Side-chain requirements of a minibinder against a Costars domain-containing protein

The target is a Costars domain-containing protein from the fungal order Agaricales, and the sequence used here may be a single domain of it.

Target sequence: MSAIKEFGVVDNSTGKYTIAYGILFEKTANTLEALNGTLRAAKKQKKVAFEKELLMMPNDRDVQVVLLEA

The binder is a helical minibinder of 91 residues, with this starting sequence: SNEEEKEQRKLVKELVKILRKAFKKFKKYLKKRGEFPKKTRKKVENVFKSEVKLVYDLDAKELRENGEDIVEDLIYQFKAIEKRAKEEKNQ

A model of the two together, with the target as the first chain:
């Protein structure tokens, strides 16, 4: 849930928390394996947004993950 | 279509075989280095299972376009688990 709020930044134009996928991956490495699967499920539930269907390291390290709800 | 579904199943079978080989190779690597305690083994296995599940969820187009990247992603995640396990030992 809250890792994007904890480690991300607020985008001034939208007011929403955002974080680069690579940063989120590194910050959650101790507590979450398979982050990309978790984010794919969250995207399908419209809890987060990002401009890929599936995030993959290392190529997608700079893709922004935006928190959509609470 | 039926042809798209047949191609998807073929591509899934091939990719899962590659992912399983990478999983077995990494388990062997960890055993050789003494860095495969039960906790780390379980994390590596969970990532493998998660990646296989994602592969079954992709259509043929996604599999054709992303197959190599998916293999690289699995290996990257395995190495991240190893790195974190080493850091925990040193702390």
């Amino acid at each position: 849930m809250s890792a994007i709020k904890e480690f991300g930044v607020v985008d001034n134009s939208t007011g929403k928390y955002t974080i680069a996928y690579g940063i989120l991956f590194e910050k959650t490495a101790n507590t979450l394996e398979a982050l990309n699967g978790t984010l794919r499920a969250a995207k399908k539930q419209k809890k987060v947004a990002f401009e890929k269907e599936l995030l993959m390291m290392p190529n997608d390290r700079d893709v922004q993950v935006v928190l959509l709800e609470a | 279509s039926n042809e798209e579904e047949k191609e998807q199943r073929k591509l899934v079978k091939e990719l899962v075989k590659i992912l399983r080989k990478a999983f077995k190779k990494f388990k062997k690597y960890l055993k050789k280095r003494g860095e495969f305690p039960k906790k780390t083994r379980k994390k590596v296995e969970n990532v493998f299972k998660s990646e296989v599940k994602l592969v079954y969820d992709l259509d043929a187009k996604e599999l054709r376009e992303n197959g190599e990247d998916i293999v690289e992603d699995l290996i990257y995640q395995f190495k991240a688990i190893e790195k974190r396990a080493k850091e925990e030992k040193n702390q």

The site on the target spans helices and loops. Phe25, Met56, Met57 and Pro58 offer nonpolar surface, Asn36 offers an amide for hydrogen bonding, Glu26 and Glu33 carry negative charge, and Arg40 and Lys44 carry positive charge. The binder meets this site with its second and third helices. All the structures and binding outcomes described here come from prediction rather than experiment. Each trial mutates the running best, which is initially the starting design.

In the first trial, with A80S, the predicted affinity of the binder for the target rises. Ala80, in the binder's third helix, rests against target Phe25, and serine does the same. The added hydroxyl is accommodated but finds no evident partner, so the contacts leave the gain unexplained. A80S is carried forward.

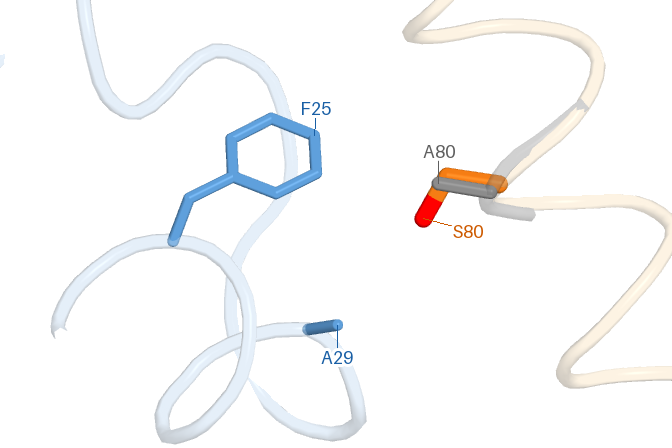
A80S is shown with the old side chain in gray, the new one in orange, and target Phe25 and Ala29 in blue. In every panel, a dashed line is a polar contact in that particular model; the discussion ignores those that don't recur across predictions.

The affinity of the E51T and Q77G variant is estimated to be far lower than that of the running best. Binder Glu51, in the second helix, only grazes target Asn36, whereas Gln77, in the third, lies against target Phe25 and hydrogen-bonds to Asn36 and the Ala34 backbone. The variant cannot be placed reliably on the target. Glycine removes the amide and tends to destabilize helices, but either mutation could be responsible, and both are dropped.

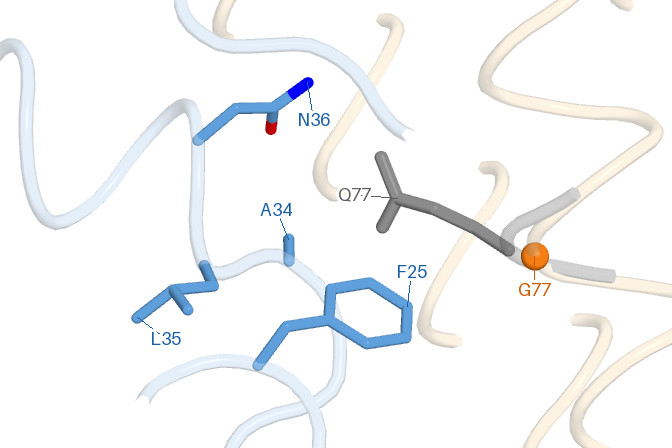
Q77G is shown with target Phe25, Ala34, Leu35 and Asn36.

Introducing D73E and R84P into the binder's third helix is expected to lower affinity greatly. Asp73 hydrogen-bonds to target Asn36 and the Met57 backbone and touches Met56, while binder Arg84 forms a salt bridge with target Glu26 and contacts Ala29. No dependable complex emerges after the change. Proline removes the charge and may distort the helix, and glutamate may overreach the aspartate's partners, although this trial cannot separate the effects. Neither is kept.

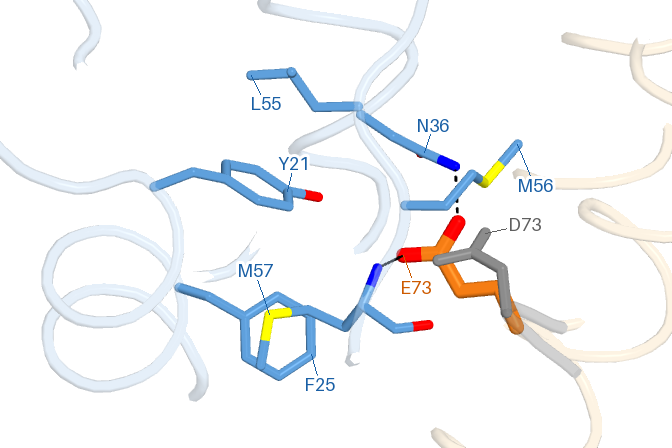
D73E is shown among target Phe25, Asn36, Met56 and Met57.

With N66Q and S80L, also in the third helix, modelled affinity falls steeply. Binder Asn66 lies against target Met56, and binder Ser80 against target Phe25. Both replacements are larger and could crowd a close fit, but the variant's binding geometry is too uncertain to locate a clash. The pair is discarded.

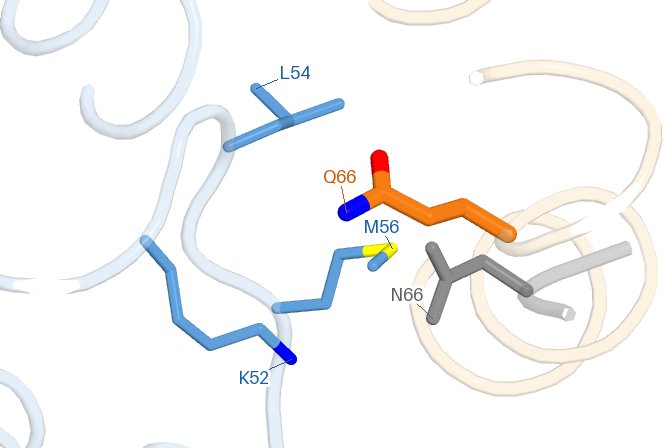
N66Q is shown beside target Lys52, Leu54 and Met56.

The R33K variant's affinity is estimated to be close to that of the running best. This position in the binder's first helix makes no lasting contact with the target as either residue, and the exchange preserves the positive charge. The binder retains Arg33.

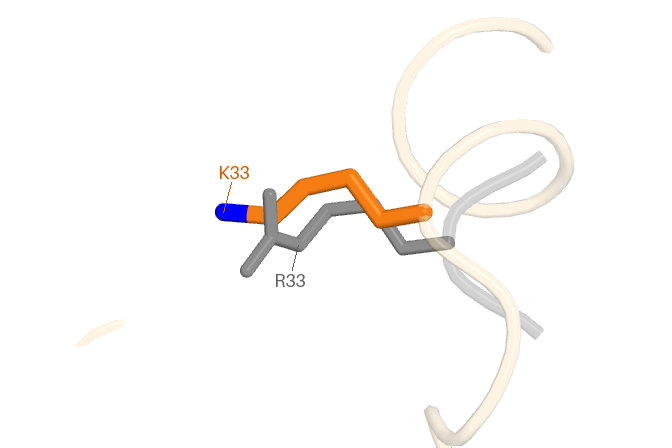
R33K is shown, with no target residue near enough to draw.

K43R, in the binder's second helix, is expected to lower affinity. Lys43 rests against target Glu33, whereas arginine forms a salt bridge with it, touches Asn30 and hydrogen-bonds to the Ala29 backbone. A guanidinium group appears well suited to these partners, so the contacts do not account for the loss. The running best is unchanged.

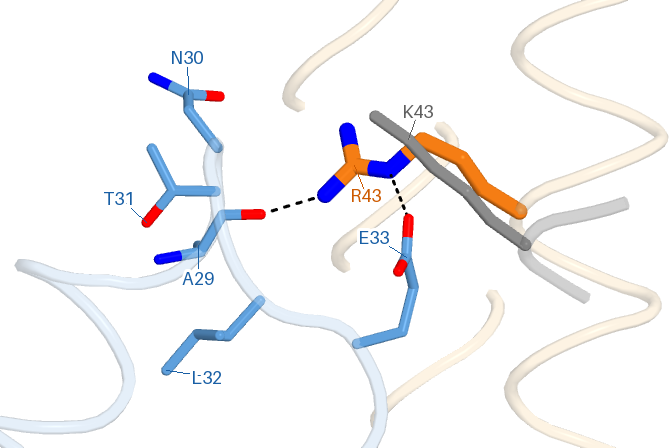
K43R is shown with target Ala29, Asn30 and Glu33.

With Q77N, computed affinity falls. The shorter binder side chain still reaches target Phe25 but no longer hydrogen-bonds to Asn36 or the Ala34 backbone, which suggests that the amide needs glutamine's reach. Elsewhere, binder Lys43 leaves target Glu33, and binder Leu54 leaves target Gly37 and Arg40, while binder Glu62 gains a salt bridge to that arginine. Gln77 stays.

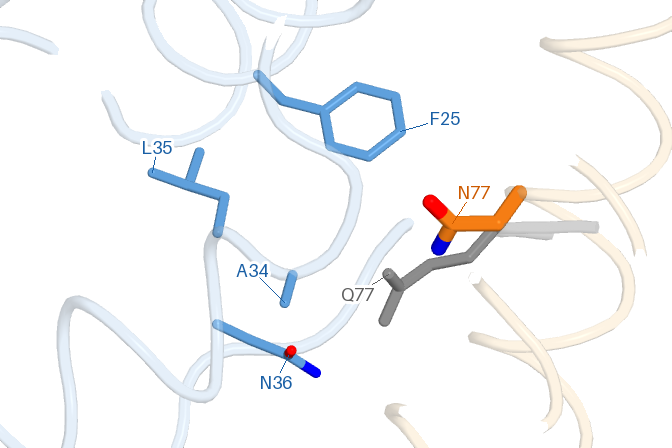
Q77N is shown next to target Phe25, Ala34 and Asn36.

The affinity of the E51T single variant is estimated to be far below that of the running best. Threonine gives up the marginal contact of binder Glu51 with target Asn36. Binder Asn46 also loses its hydrogen bond to target Glu33, and binder Leu54 parts from target Gly37 and Arg40, although binder Glu62 again pairs with Arg40. A beta-branched residue, less favorable in helices, may alter how the second helix sits. The mutation is rejected, and it could by itself account for the earlier loss alongside Q77G.

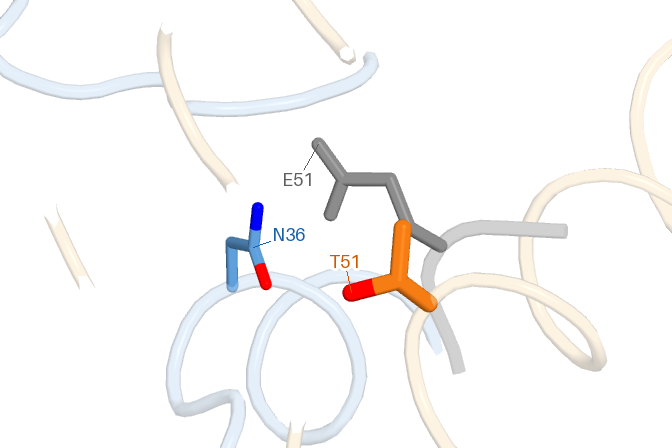
E51T is shown with target Asn36.

K43I in the binder is expected to lower affinity sharply. Isoleucine loses the lysine's contact with target Glu33 and only brushes Thr31 and Leu32. Binder Asn46 and Val47 also disengage from Glu33, and a salt bridge from binder Glu62 to target Arg40 evidently does not compensate. A short, branched hydrocarbon seems a poor match for this acidic loop, and the mutation is not kept.

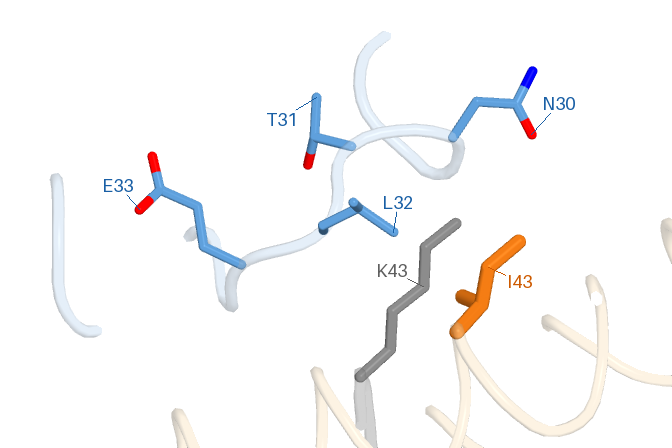
K43I is shown beside target Thr31, Leu32 and Glu33.

With N2L, predicted affinity stays about where it was. The position lies at the beginning of the binder's first helix, where neither asparagine nor leucine engages the target consistently, so the added hydrophobic surface presumably has nothing to bind. Asn2 remains.

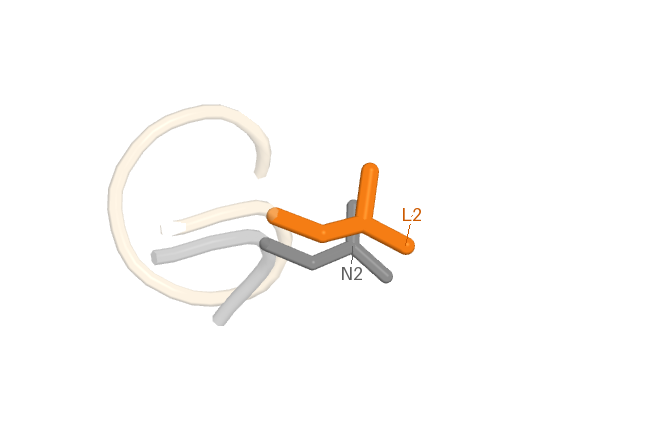
N2L is shown, with no target residue within drawing distance.

The K43R and K86V variant's affinity is estimated to be higher than that of the running best. Where binder Lys43 simply touches target Glu33, arginine adds a salt bridge to it and hydrogen bonds to the backbones of Ala29 and Leu32. Binder position 86, in the third helix, has no persistent target contact before or after. Since K43R alone is unfavorable, valine may act indirectly on how the arginine settles, but the contacts do not show how, and K86V is not tested alone. The mutations are carried forward together.

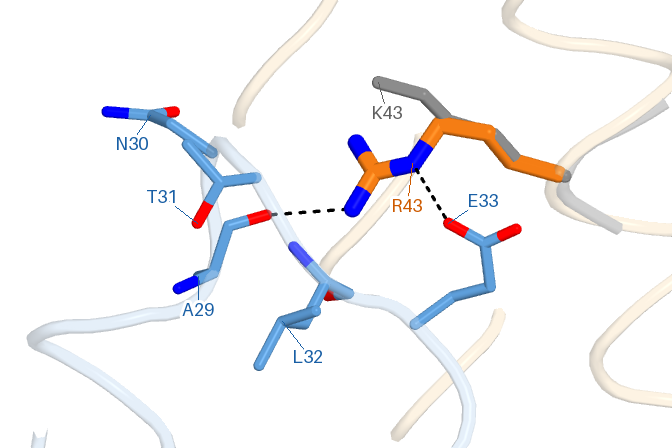
K43R is shown with target Ala29, Leu32 and Glu33.

Y76L, in the binder's third helix, is expected to reduce affinity greatly. Tyr76 lies against target Phe25, Met57 and Pro58, and the leucine variant has no trustworthy bound arrangement. Hydrophobicity alone thus appears insufficient, probably because spanning these residues takes a broad aromatic ring. Tyr76 is retained.

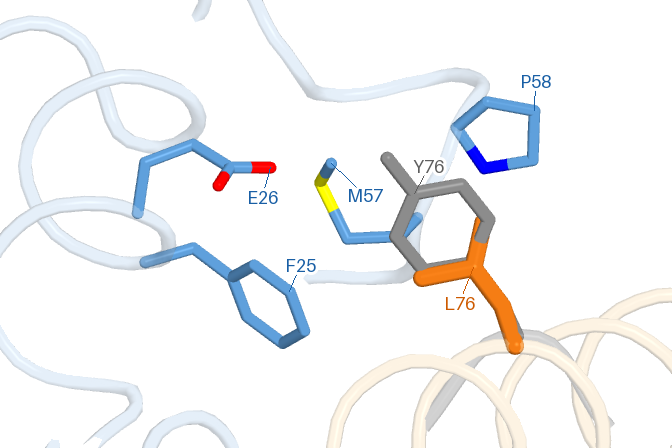
Y76L is shown among target Phe25, Met57 and Pro58.

With L54Q, in the second helix, modelled affinity rises. The binder's leucine contacts Gly37, Arg40 and Leu54 of the target. Glutamine preserves the packing against target Gly37 and Leu54 and hydrogen-bonds to Arg40, plausibly a better match for a partly charged surface. In addition, binder Glu51 gains a hydrogen bond to target Asn36, and binder Asp57 and Ile70 settle against target Arg40 and Met56, respectively. L54Q joins the running best.

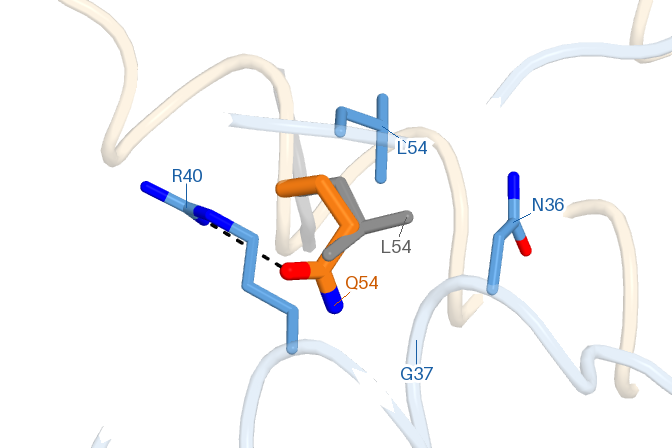
L54Q is shown with target Asn36, Gly37, Arg40 and Leu54.

The R43M and E62R variant's affinity is estimated to be much lower than that of the running best. Methionine gives up the salt bridge and backbone hydrogen bonds of binder Arg43, and merely skims target Ala29 and Leu32. At binder position 62, in the third helix, arginine turns a simple contact with target Glu53 into a salt bridge. Meanwhile, binder Glu51 and Gln77 lose their hydrogen bonds to target Asn36. The lost polar interactions probably outweigh the new charge pair, though neither mutation is isolated. Both are dropped.

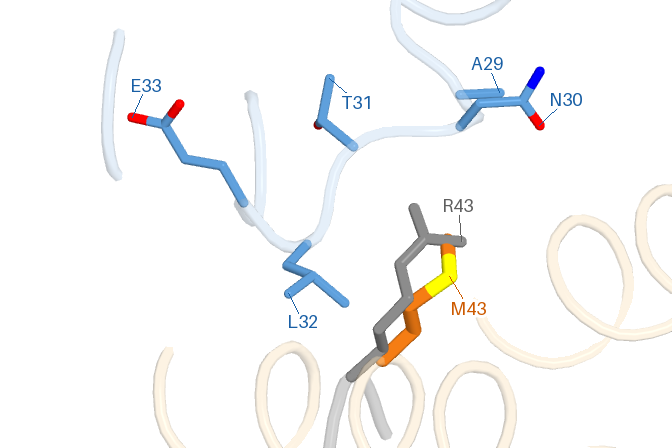
R43M is shown near target Ala29, Leu32 and Glu33.

Combining D73Y and Q77L in the binder is expected to lower affinity severely. Both original residues hydrogen-bond to target Asn36 and to the target backbone, and without them the binder cannot be positioned with confidence. Leucine's side chain cannot make such bonds, and tyrosine is probably too bulky to stand in for aspartate, but their shares of the loss are unknown. Neither is adopted.

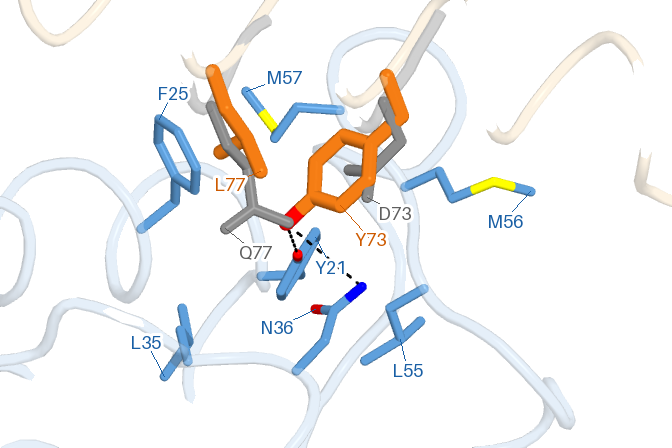
D73Y and Q77L are shown with target Phe25, Asn36, Met56 and Met57.

With Q77M, computed affinity falls. Methionine roughly matches glutamine in length and keeps the contact with target Phe25, but the hydrogen bonds to Asn36 and the Ala34 backbone disappear, as does that between binder Arg43 and the target Leu32 backbone. Taken with Q77N, this suggests that the position needs both length and an amide. The binder keeps Gln77.

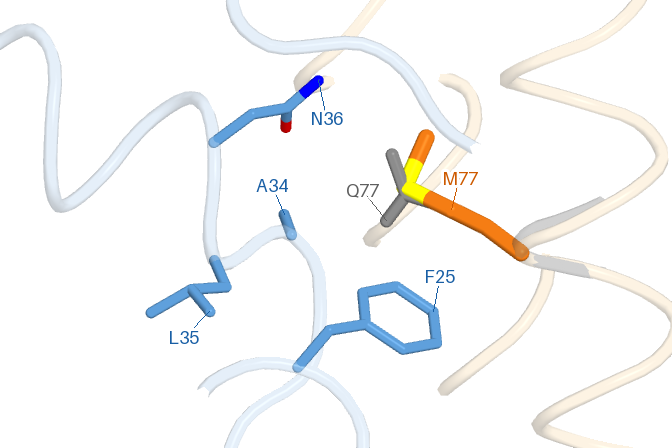
Q77M is shown beside target Phe25, Ala34 and Asn36.

The affinity of the D73E single variant is estimated to be far lower than that of the running best. Glutamate still hydrogen-bonds to target Asn36 and touches Met56, but it lies against Met57 without bonding to its backbone. Binder Gln77 loses its bond to target Asn36, and binder Glu72 its contact with target Pro58. The charge is unchanged, so the likely cause is the extra methylene, which displaces the carboxylate within a tight polar network. Asp73 stays.

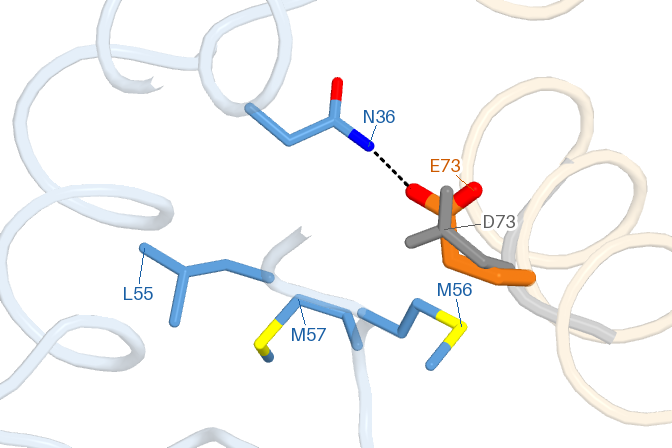
D73E is shown with target Asn36, Leu55, Met56 and Met57.

E72D, in the binder's third helix, is expected to leave affinity essentially intact. Glu72 rests on target Pro58, whereas the shorter aspartate makes only glancing contact with Met57. That packing therefore seems dispensable, and side-chain length matters much less here than at the neighboring Asp73. The running best retains Glu72.

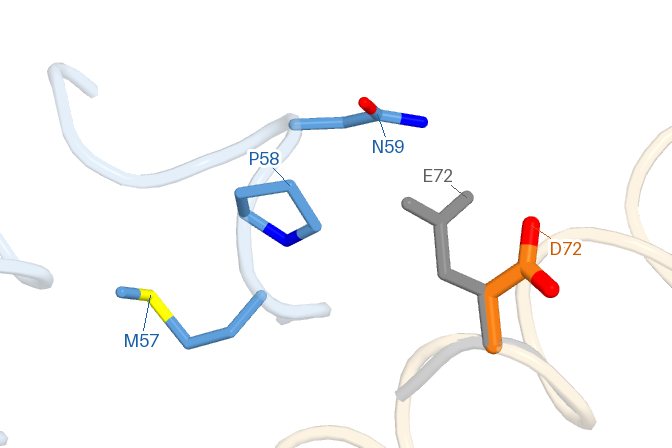
E72D is shown near target Met57, Pro58 and Asn59.

With N46L and D57N, both in the second helix, predicted affinity falls. Binder Asn46 touches and hydrogen-bonds to target Glu33, which leucine scarcely reaches. Binder Asp57 forms salt bridges with target Arg40 and Lys44, and neutral asparagine leaves only a backbone hydrogen bond to Arg40. Binder Gln54 gains a similar bond, but binder Glu62 approaches the like-charged target Glu53, and the binder's Arg43 loses its bond to target Leu32 while its Val47 and Gln77 lose contacts with target Ala34. Weaker polar complementarity is a plausible cause, though it cannot be assigned to either mutation. Neither is kept.

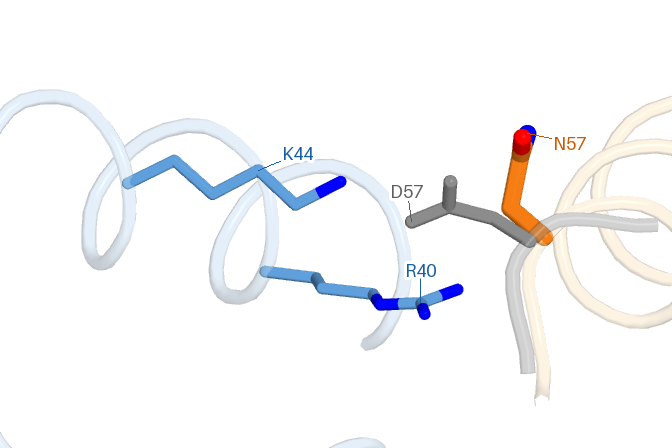
D57N is shown with target Arg40 and Lys44.

The best design overall carries K43R, L54Q, A80S and K86V. Its predicted affinity is far higher than that of the starting design, and its interface is modelled with confidence.

Final sequence: SNEEEKEQRKLVKELVKILRKAFKKFKKYLKKRGEFPKKTRKRVENVFKSEVKQVYDLDAKELRENGEDIVEDLIYQFKSIEKRAVEEKNQ

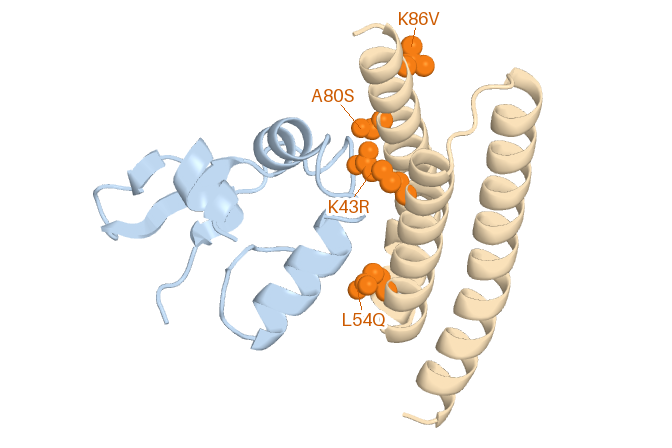
The whole final complex is shown with the target in pale blue, the binder in pale orange, and the side chains that differ from the start as orange spheres.

Against this target, the predictions favor a third helix that combines aromatic packing with precisely placed hydrogen bonds. Binder Tyr76 covers target Phe25, Met57 and Pro58, while the short carboxylate of binder Asp73 and the long amide of Gln77 engage target Asn36 and nearby backbone. Beside target Phe25, serine is preferred to alanine at binder position 80.

On the second helix, they favor polar side chains matched to the target's own. These are binder Glu51 near target Asn36, glutamine at binder position 54 facing target Arg40, and a long cationic residue at binder position 43 facing target Glu33, where arginine improves on lysine only in the company of Val86. A paired trial also supports, less firmly, keeping binder Asn46 and the negative charge of Asp57. The predictions argue against lengthening Asp73, shortening Gln77 or removing its amide, exchanging the ring of Tyr76 for leucine, and placing threonine at position 51 or a nonpolar residue at position 43. The changes tried at binder positions 2, 33 and 72 make little predicted difference.